Nanobody substitutions against a DUF1841 family protein

A glutamine on one of the target's helices meets the starting nanobody in two ways, hydrogen bonding to the backbone of CDR1 and lying against side chains from CDR1 and CDR3. Hydrophobic residues sit beside it, with acidic ones farther out. The target is a DUF1841 family protein from Planctomycetota, possibly a single domain of it. Nothing here is measured in a lab: structures and outcomes alike are computed.

Target: MTKKRRHNEKLSEDDALQLVLKSHPEWRRQWERGTLPDEMLGEDGEPMSPHMHLQIHVVVERQLADDEPKGVVAVARELEQLGVSKHEVRHAIGRAVANQLWKLMHELREFDVDEYMAELREIVKSYQ

Starting nanobody: EVQLVESGGGLVQAGGSLRLSCVASGISRMSFVLAWYRQPPGNERDWVATIVKGKISYADSVKGRFTVSRDNAKNTLYLQMNSLEPEDTATYYCWDFFRQIWGQGTLVTVSS

Numbering runs sequentially along each chain and follows no antibody scheme. All substitutions are in the binder. Each mutant is built from and compared with the working design, the best one so far, which stays unchanged unless a substitution is said to be kept.

Binder Arg29 in CDR1 grazes target Glu13 and Trp31, while Phe97 in CDR3 rests on target Gln100, Leu101, Leu104 and Phe111. Does Arg29Asn with Phe97Ile lose or gain affinity? It is predicted to lose affinity. No reliable pose emerges, and neither substitution can be blamed alone.

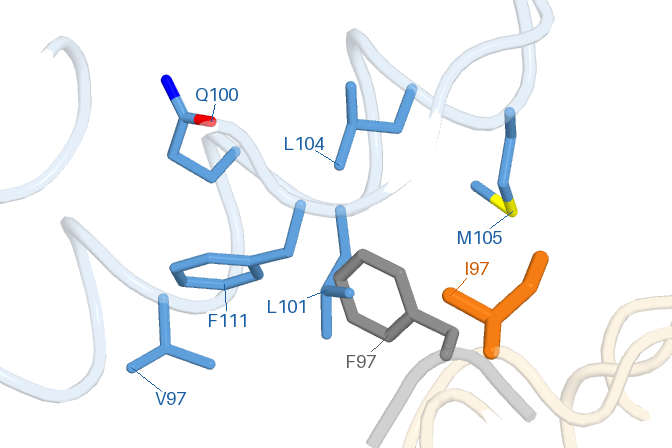
Phe97Ile near target Leu101, Leu104 and Phe111, with the old side chain gray, the new one orange and target residues blue. Dashes in these pictures mark polar contacts in a single prediction; the discussion ignores those that don't recur across predictions.

Would Phe97Arg alone, replacing the ring on that same patch, strengthen the binder's grip? No, the predicted grip weakens. The binding mode is uncertain, but a charged group probably suits these largely nonpolar neighbors poorly.

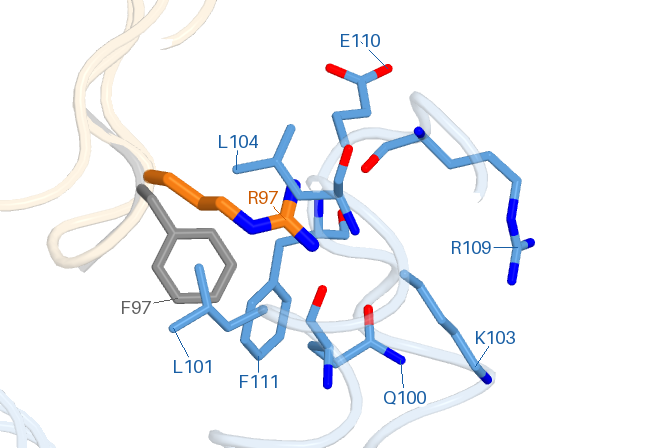
Phe97Arg, laid onto the earlier design's pose, near target Leu101, Lys103, Leu104 and Phe111.

Binder Val33 in CDR1 sits against target Met52 and Leu101. Is there any binding benefit from Val33Leu? None; it is a predicted liability. The complex cannot be placed with confidence, and the longer side chain may simply lack room.

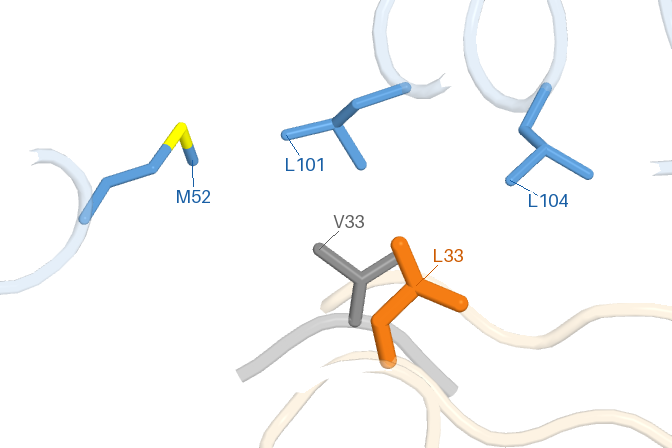
Val33Leu beside target Met52, Leu101 and Leu104.

Would Arg29Ile with Phe97Asn, replacing the arginine near target Glu13 and the ring on the Leu101 patch, compromise the hold? Yes, the predicted hold suffers. Again there is no trustworthy pose. Losing the ring is a plausible cause, though the substitutions cannot be separated.

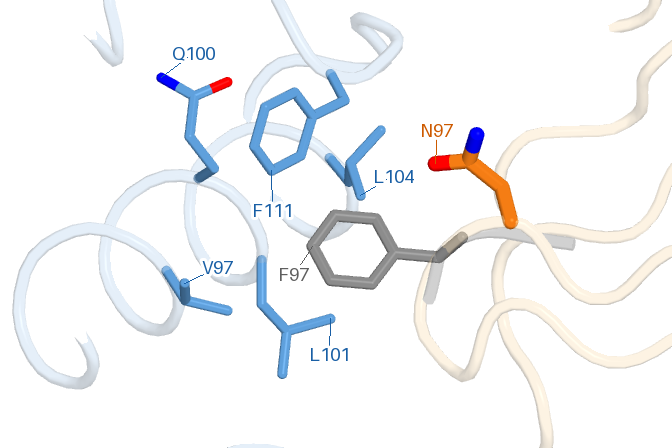
Phe97Asn among target Gln100, Leu101, Leu104 and Phe111.

Is binding enhanced by Phe97Trp, which changes the ring lying on target Gln100, Leu101, Leu104 and Phe111? Yes, predicted binding is enhanced, and Trp97 is kept. It has the same partners and probably covers them more fully. Binder Tyr37 gains a hydrogen bond to target Glu110 as binder Arg45 loses its salt bridge there, and the backbone of binder Met30 now bonds to target Gln55.

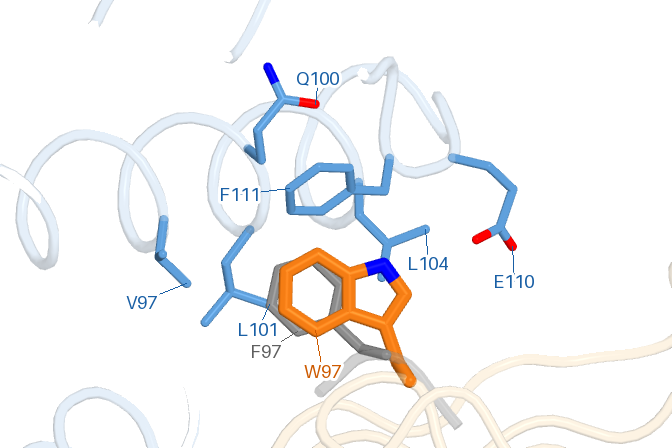
Phe97Trp with target Gln100, Leu101, Leu104 and Phe111.

In this working design, binder Arg29 forms a salt bridge with target Asp38 and both bonds to and leans on target His51. Does Arg29Phe lose or gain affinity? It gains predicted affinity and is carried forward. The ring settles against target Glu13, Gln55 and Val58, and binder Ser28 gains a backbone hydrogen bond to that glutamate. The new packing apparently outweighs the lost polar contacts.

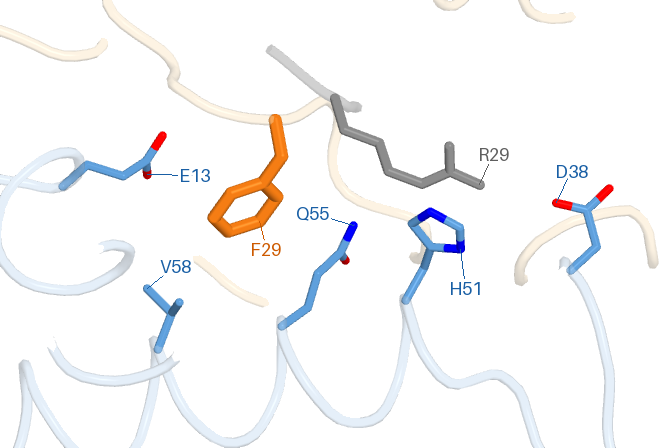
Arg29Phe with target Glu13, Asp38, His51, Gln55 and Val58.

Binder Ser28 now nestles against target Glu13 as well as bonding to it. Would Ser28Asp strengthen the grip? No, the modelled grip weakens. The aspartate touches target Leu17 but lies near target Asp14, where like charges probably repel. Neighboring CDR1 residues also lose contacts with target Gln55 and Val58.

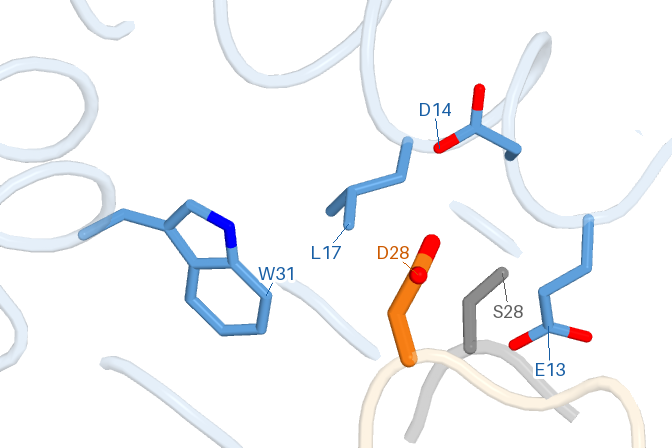
Ser28Asp near target Glu13, Asp14 and Leu17.

Binder Val52 in CDR2 contacts target Met105. Does Val52Phe bring any benefit? No, it is a computed liability. The ring additionally reaches target Met52 and Leu101, but binder Val33 loses that leucine and binder Lys53 loses its bond to the backbone of target Asp38. The extra bulk seems to displace existing contacts.

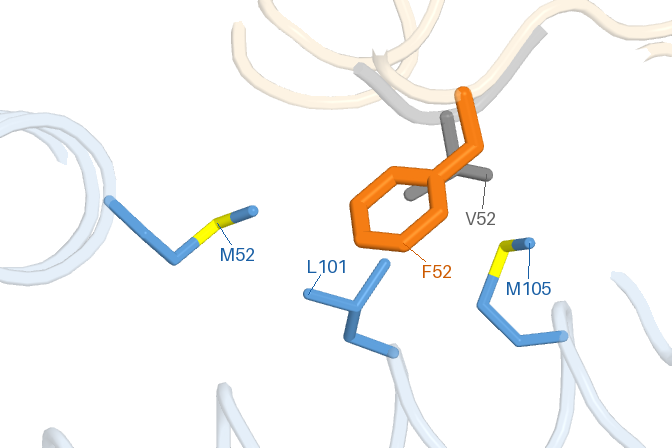
Val52Phe beside target Met52, Leu101 and Met105.

Binder Ile27 in CDR1 only brushes target Glu13. Would Ile27Leu compromise the hold? Probably not; the predicted hold stays about the same, and Ile27 remains. Leucine is just as peripheral, which likely explains why the swap matters little.

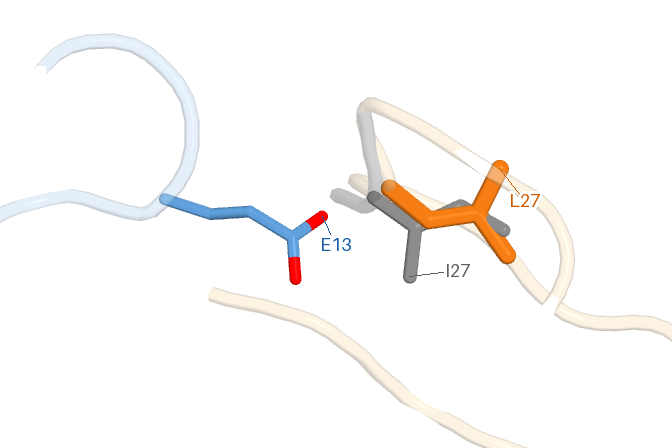
Ile27Leu near target Glu13.

Binder Trp97 spans target Val97, Gln100, Leu101, Leu104 and Phe111 in the current model. Is binding enhanced by Trp97Leu? No, predicted binding is greatly diminished. Leucine reaches only target Leu101 and Leu104, and the bond from binder Tyr37 to target Glu110 disappears. Being hydrophobic is apparently not enough on so broad a patch.

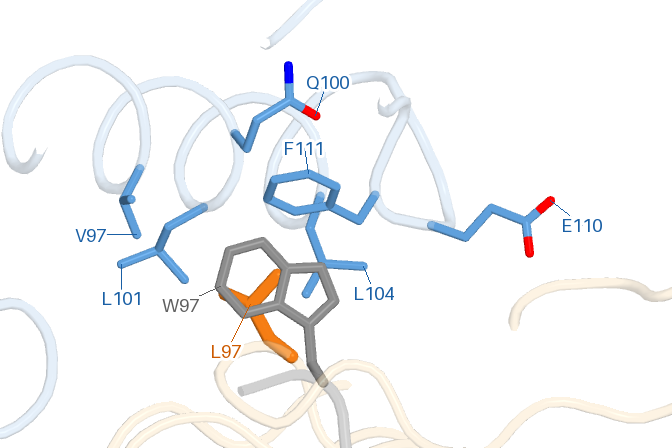
Trp97Leu with target Val97, Gln100, Leu101, Leu104 and Phe111.

Binder Phe32 in CDR1 lies on target His51, Met52 and Gln55, with a backbone hydrogen bond to the glutamine. Does Phe32Leu lose or gain affinity? It is predicted to gain, and Leu32 joins the working design. Those contacts all survive, binder Val33 regains target Met52, and binder Lys53 reaches target Glu39 and Ser49. The smaller side chain may let its neighbors sit closer.

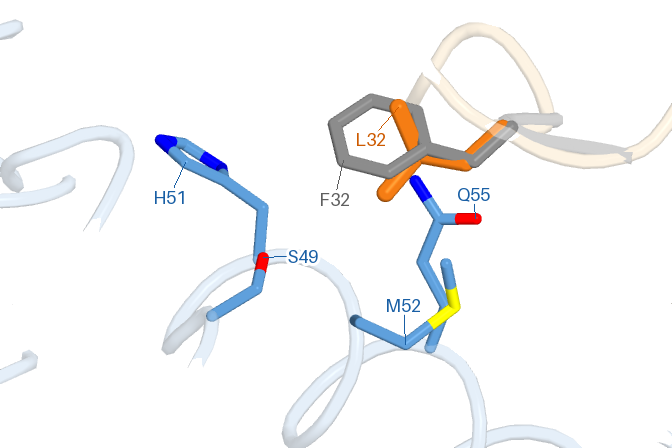
Phe32Leu with target Ser49, His51, Met52 and Gln55.

Binder Phe98 in CDR3 fits against target Met52, Gln55, Ile56 and Val59. Would Phe98Tyr strengthen the grip? No, the expected grip is weaker. Both the new ring and binder Val33 lose touch with target Met52. The added hydroxyl is probably hard to accommodate in this mostly nonpolar spot.

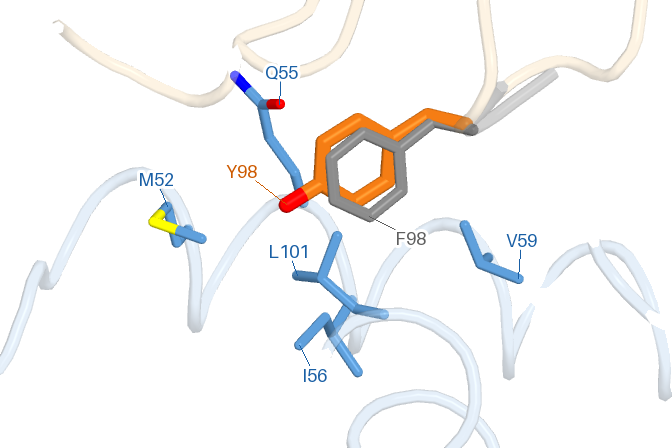
Phe98Tyr among target Met52, Gln55, Ile56 and Val59.

Binder Phe29 covers target Glu13, Gln55 and Val58. Is there any benefit from Phe29Pro? None; it is a large predicted liability. Proline contacts target Trp31 instead, and binder Ser28 loses its backbone bond to target Glu13. Removing the aromatic ring and constraining the loop may both contribute.

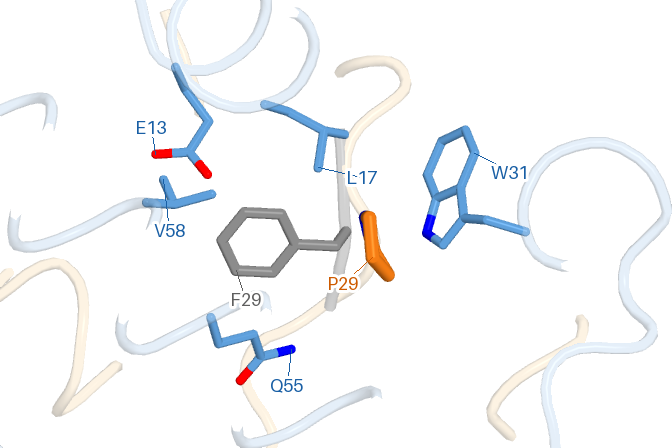
Phe29Pro with target Glu13, Trp31, Gln55 and Val58.

Would Leu32Ser, replacing the leucine on target His51, Met52 and Gln55, compromise the hold? Yes, the modelled hold loosens. Serine keeps the backbone bond to target Gln55 and adds another hydrogen bond to it, but the packing is gone, as is the bond from binder Met30. A polar contact seems a poor exchange for nonpolar surface here.

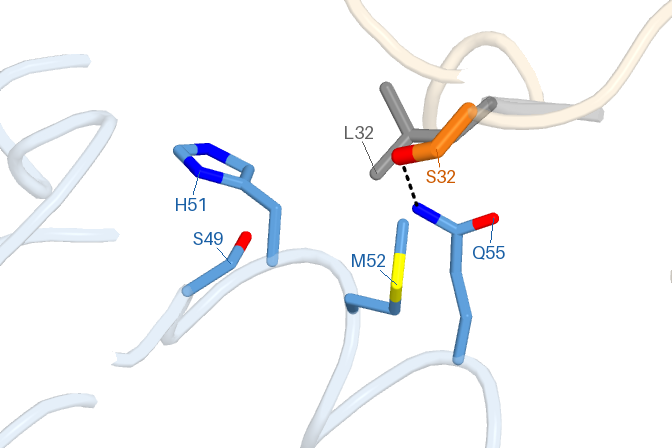
Leu32Ser near target His51, Met52 and Gln55.

Is binding enhanced by Leu32Met, at that same spot on target His51, Met52 and Gln55? No, predicted binding is essentially unaltered, and Leu32 stays. Methionine preserves the packing and the backbone bond, suggesting that either medium-sized aliphatic side chain fits.

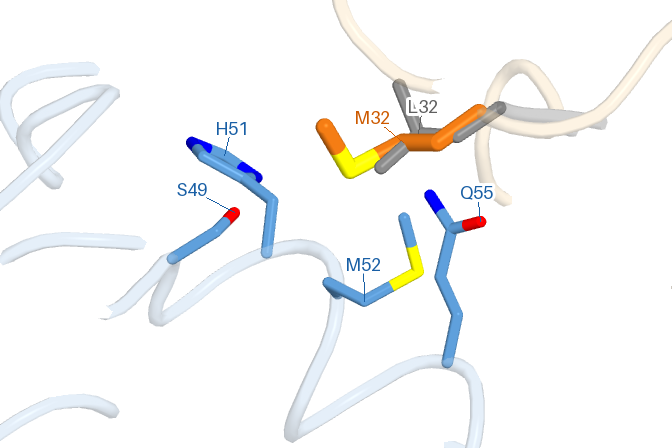
Leu32Met near target His51, Met52 and Gln55.

Binder Ser31 in CDR1 scarcely meets target Gln55, while Phe98 lies on target Met52, Gln55, Ile56 and Val59. Does Ser31Asp with Phe98Ile lose or gain affinity? It loses a great deal of predicted affinity. No dependable pose is found, so the added charge, the missing ring or both could be responsible.

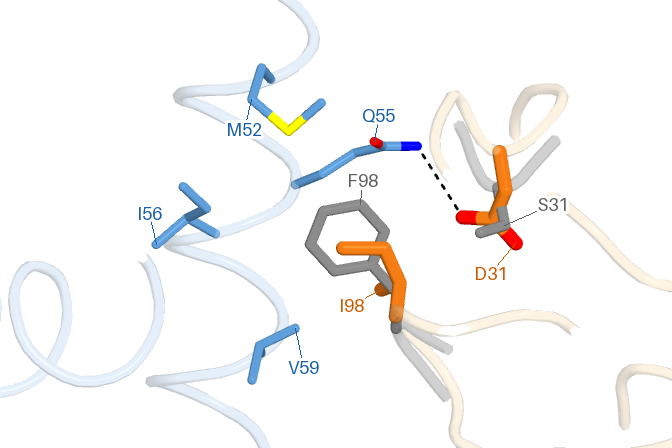
Phe98Ile and Ser31Asp with target Met52, Gln55, Ile56 and Val59.

Would Trp97Val, replacing the ring on target Gln100, Leu101, Leu104 and Phe111, strengthen the grip? No, the computed grip is far weaker. Valine retains only target Leu104. Binder Trp95 and Phe98 pick up contacts with the target leucines, but apparently cannot stand in for a large ring at this position.

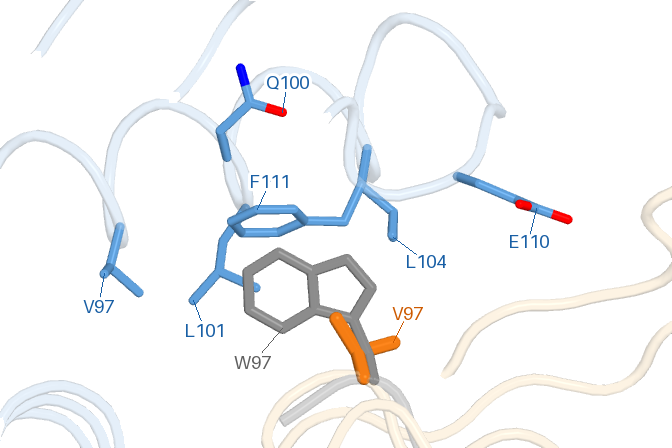
Trp97Val with target Gln100, Leu101, Leu104 and Phe111.

Binder Ser28 bonds to and rests on target Glu13, and Val33 touches target Met52 and Leu101. Does Ser28Lys with Val33Trp offer any benefit? No, the pair is a major predicted liability. Lysine contacts target Asp14 instead. Tryptophan reaches target Gln55, Ile56 and Leu101, while binder Phe98 loses that isoleucine and binder Tyr37 and Trp95 lose their bonds to target Glu110. Crowding is plausible, but neither substitution is tested alone.

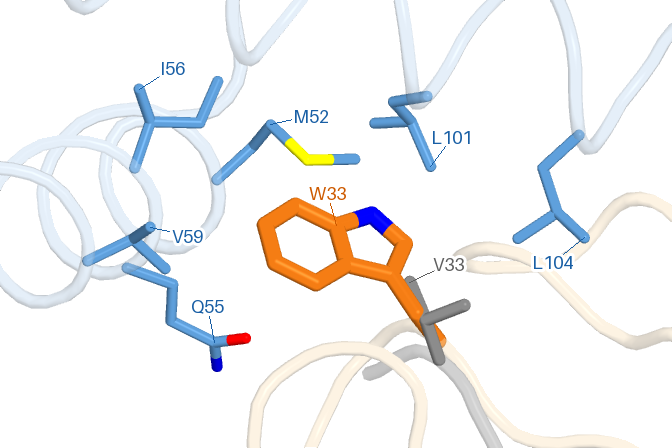
Val33Trp among target Met52, Gln55, Ile56 and Leu101.

Binder Val33 sits on target Met52 and Leu101, and Ser57 in CDR2 just skims target Leu108. Would Val33Ala with Ser57Met compromise the hold? Probably not; the predicted hold tightens, and both are kept. Alanine hardly reaches target Leu101, while methionine lies across target Met105 and Leu108. Relieved crowding, new hydrophobic contact or both could explain the gain.

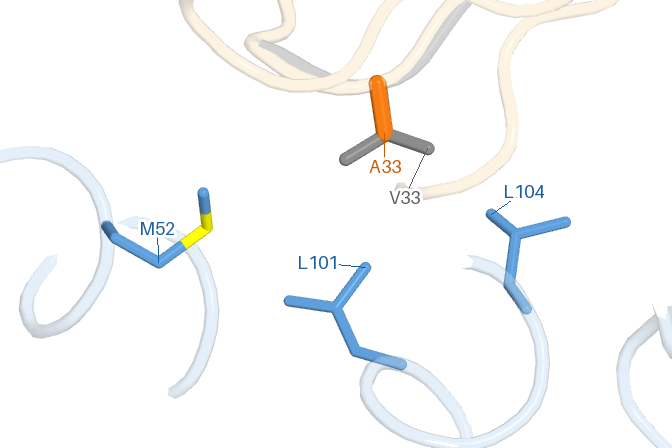
Val33Ala near target Met52, Leu101 and Leu104.

The best design overall carries Arg29Phe, Phe32Leu, Val33Ala, Ser57Met and Phe97Trp. It is predicted to bind far better than the starting nanobody, with a confidently modelled interface.

Final nanobody: EVQLVESGGGLVQAGGSLRLSCVASGISFMSLALAWYRQPPGNERDWVATIVKGKIMYADSVKGRFTVSRDNAKNTLYLQMNSLEPEDTATYYCWDWFRQIWGQGTLVTVSS

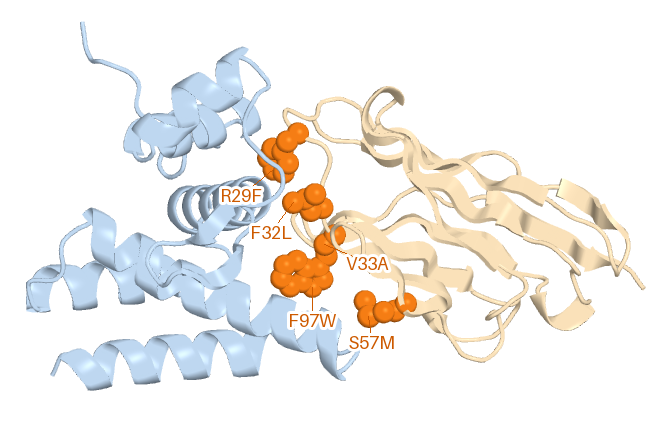
The whole final complex, with the target pale blue, the binder pale orange and side chains that differ from the start as orange spheres.

The predictions favor a binder that covers the target's hydrophobic helical surface with well-sized side chains. Binder position 97 does best with tryptophan over target Gln100, Leu101, Leu104 and Phe111. Position 98 prefers phenylalanine to tyrosine against target Met52, Ile56 and Val59. Position 29 favors phenylalanine over target Glu13, Gln55 and Val58, and position 32 takes leucine or methionine beside target His51 and Met52. A small residue at binder position 33 and methionine at 57 are favored as a pair.

Around this packing, the best model has CDR1 backbone hydrogen bonds to target Glu13 and Gln55, bonds from binder Tyr37 and Trp95 to target Glu110, and a salt bridge from binder Arg99 to target Glu13. The predictions argue against smaller or charged side chains at binder position 97, added bulk at 33 or 52, serine at 32, proline at 29, and a negative charge at 28 beside the target's acidic residues.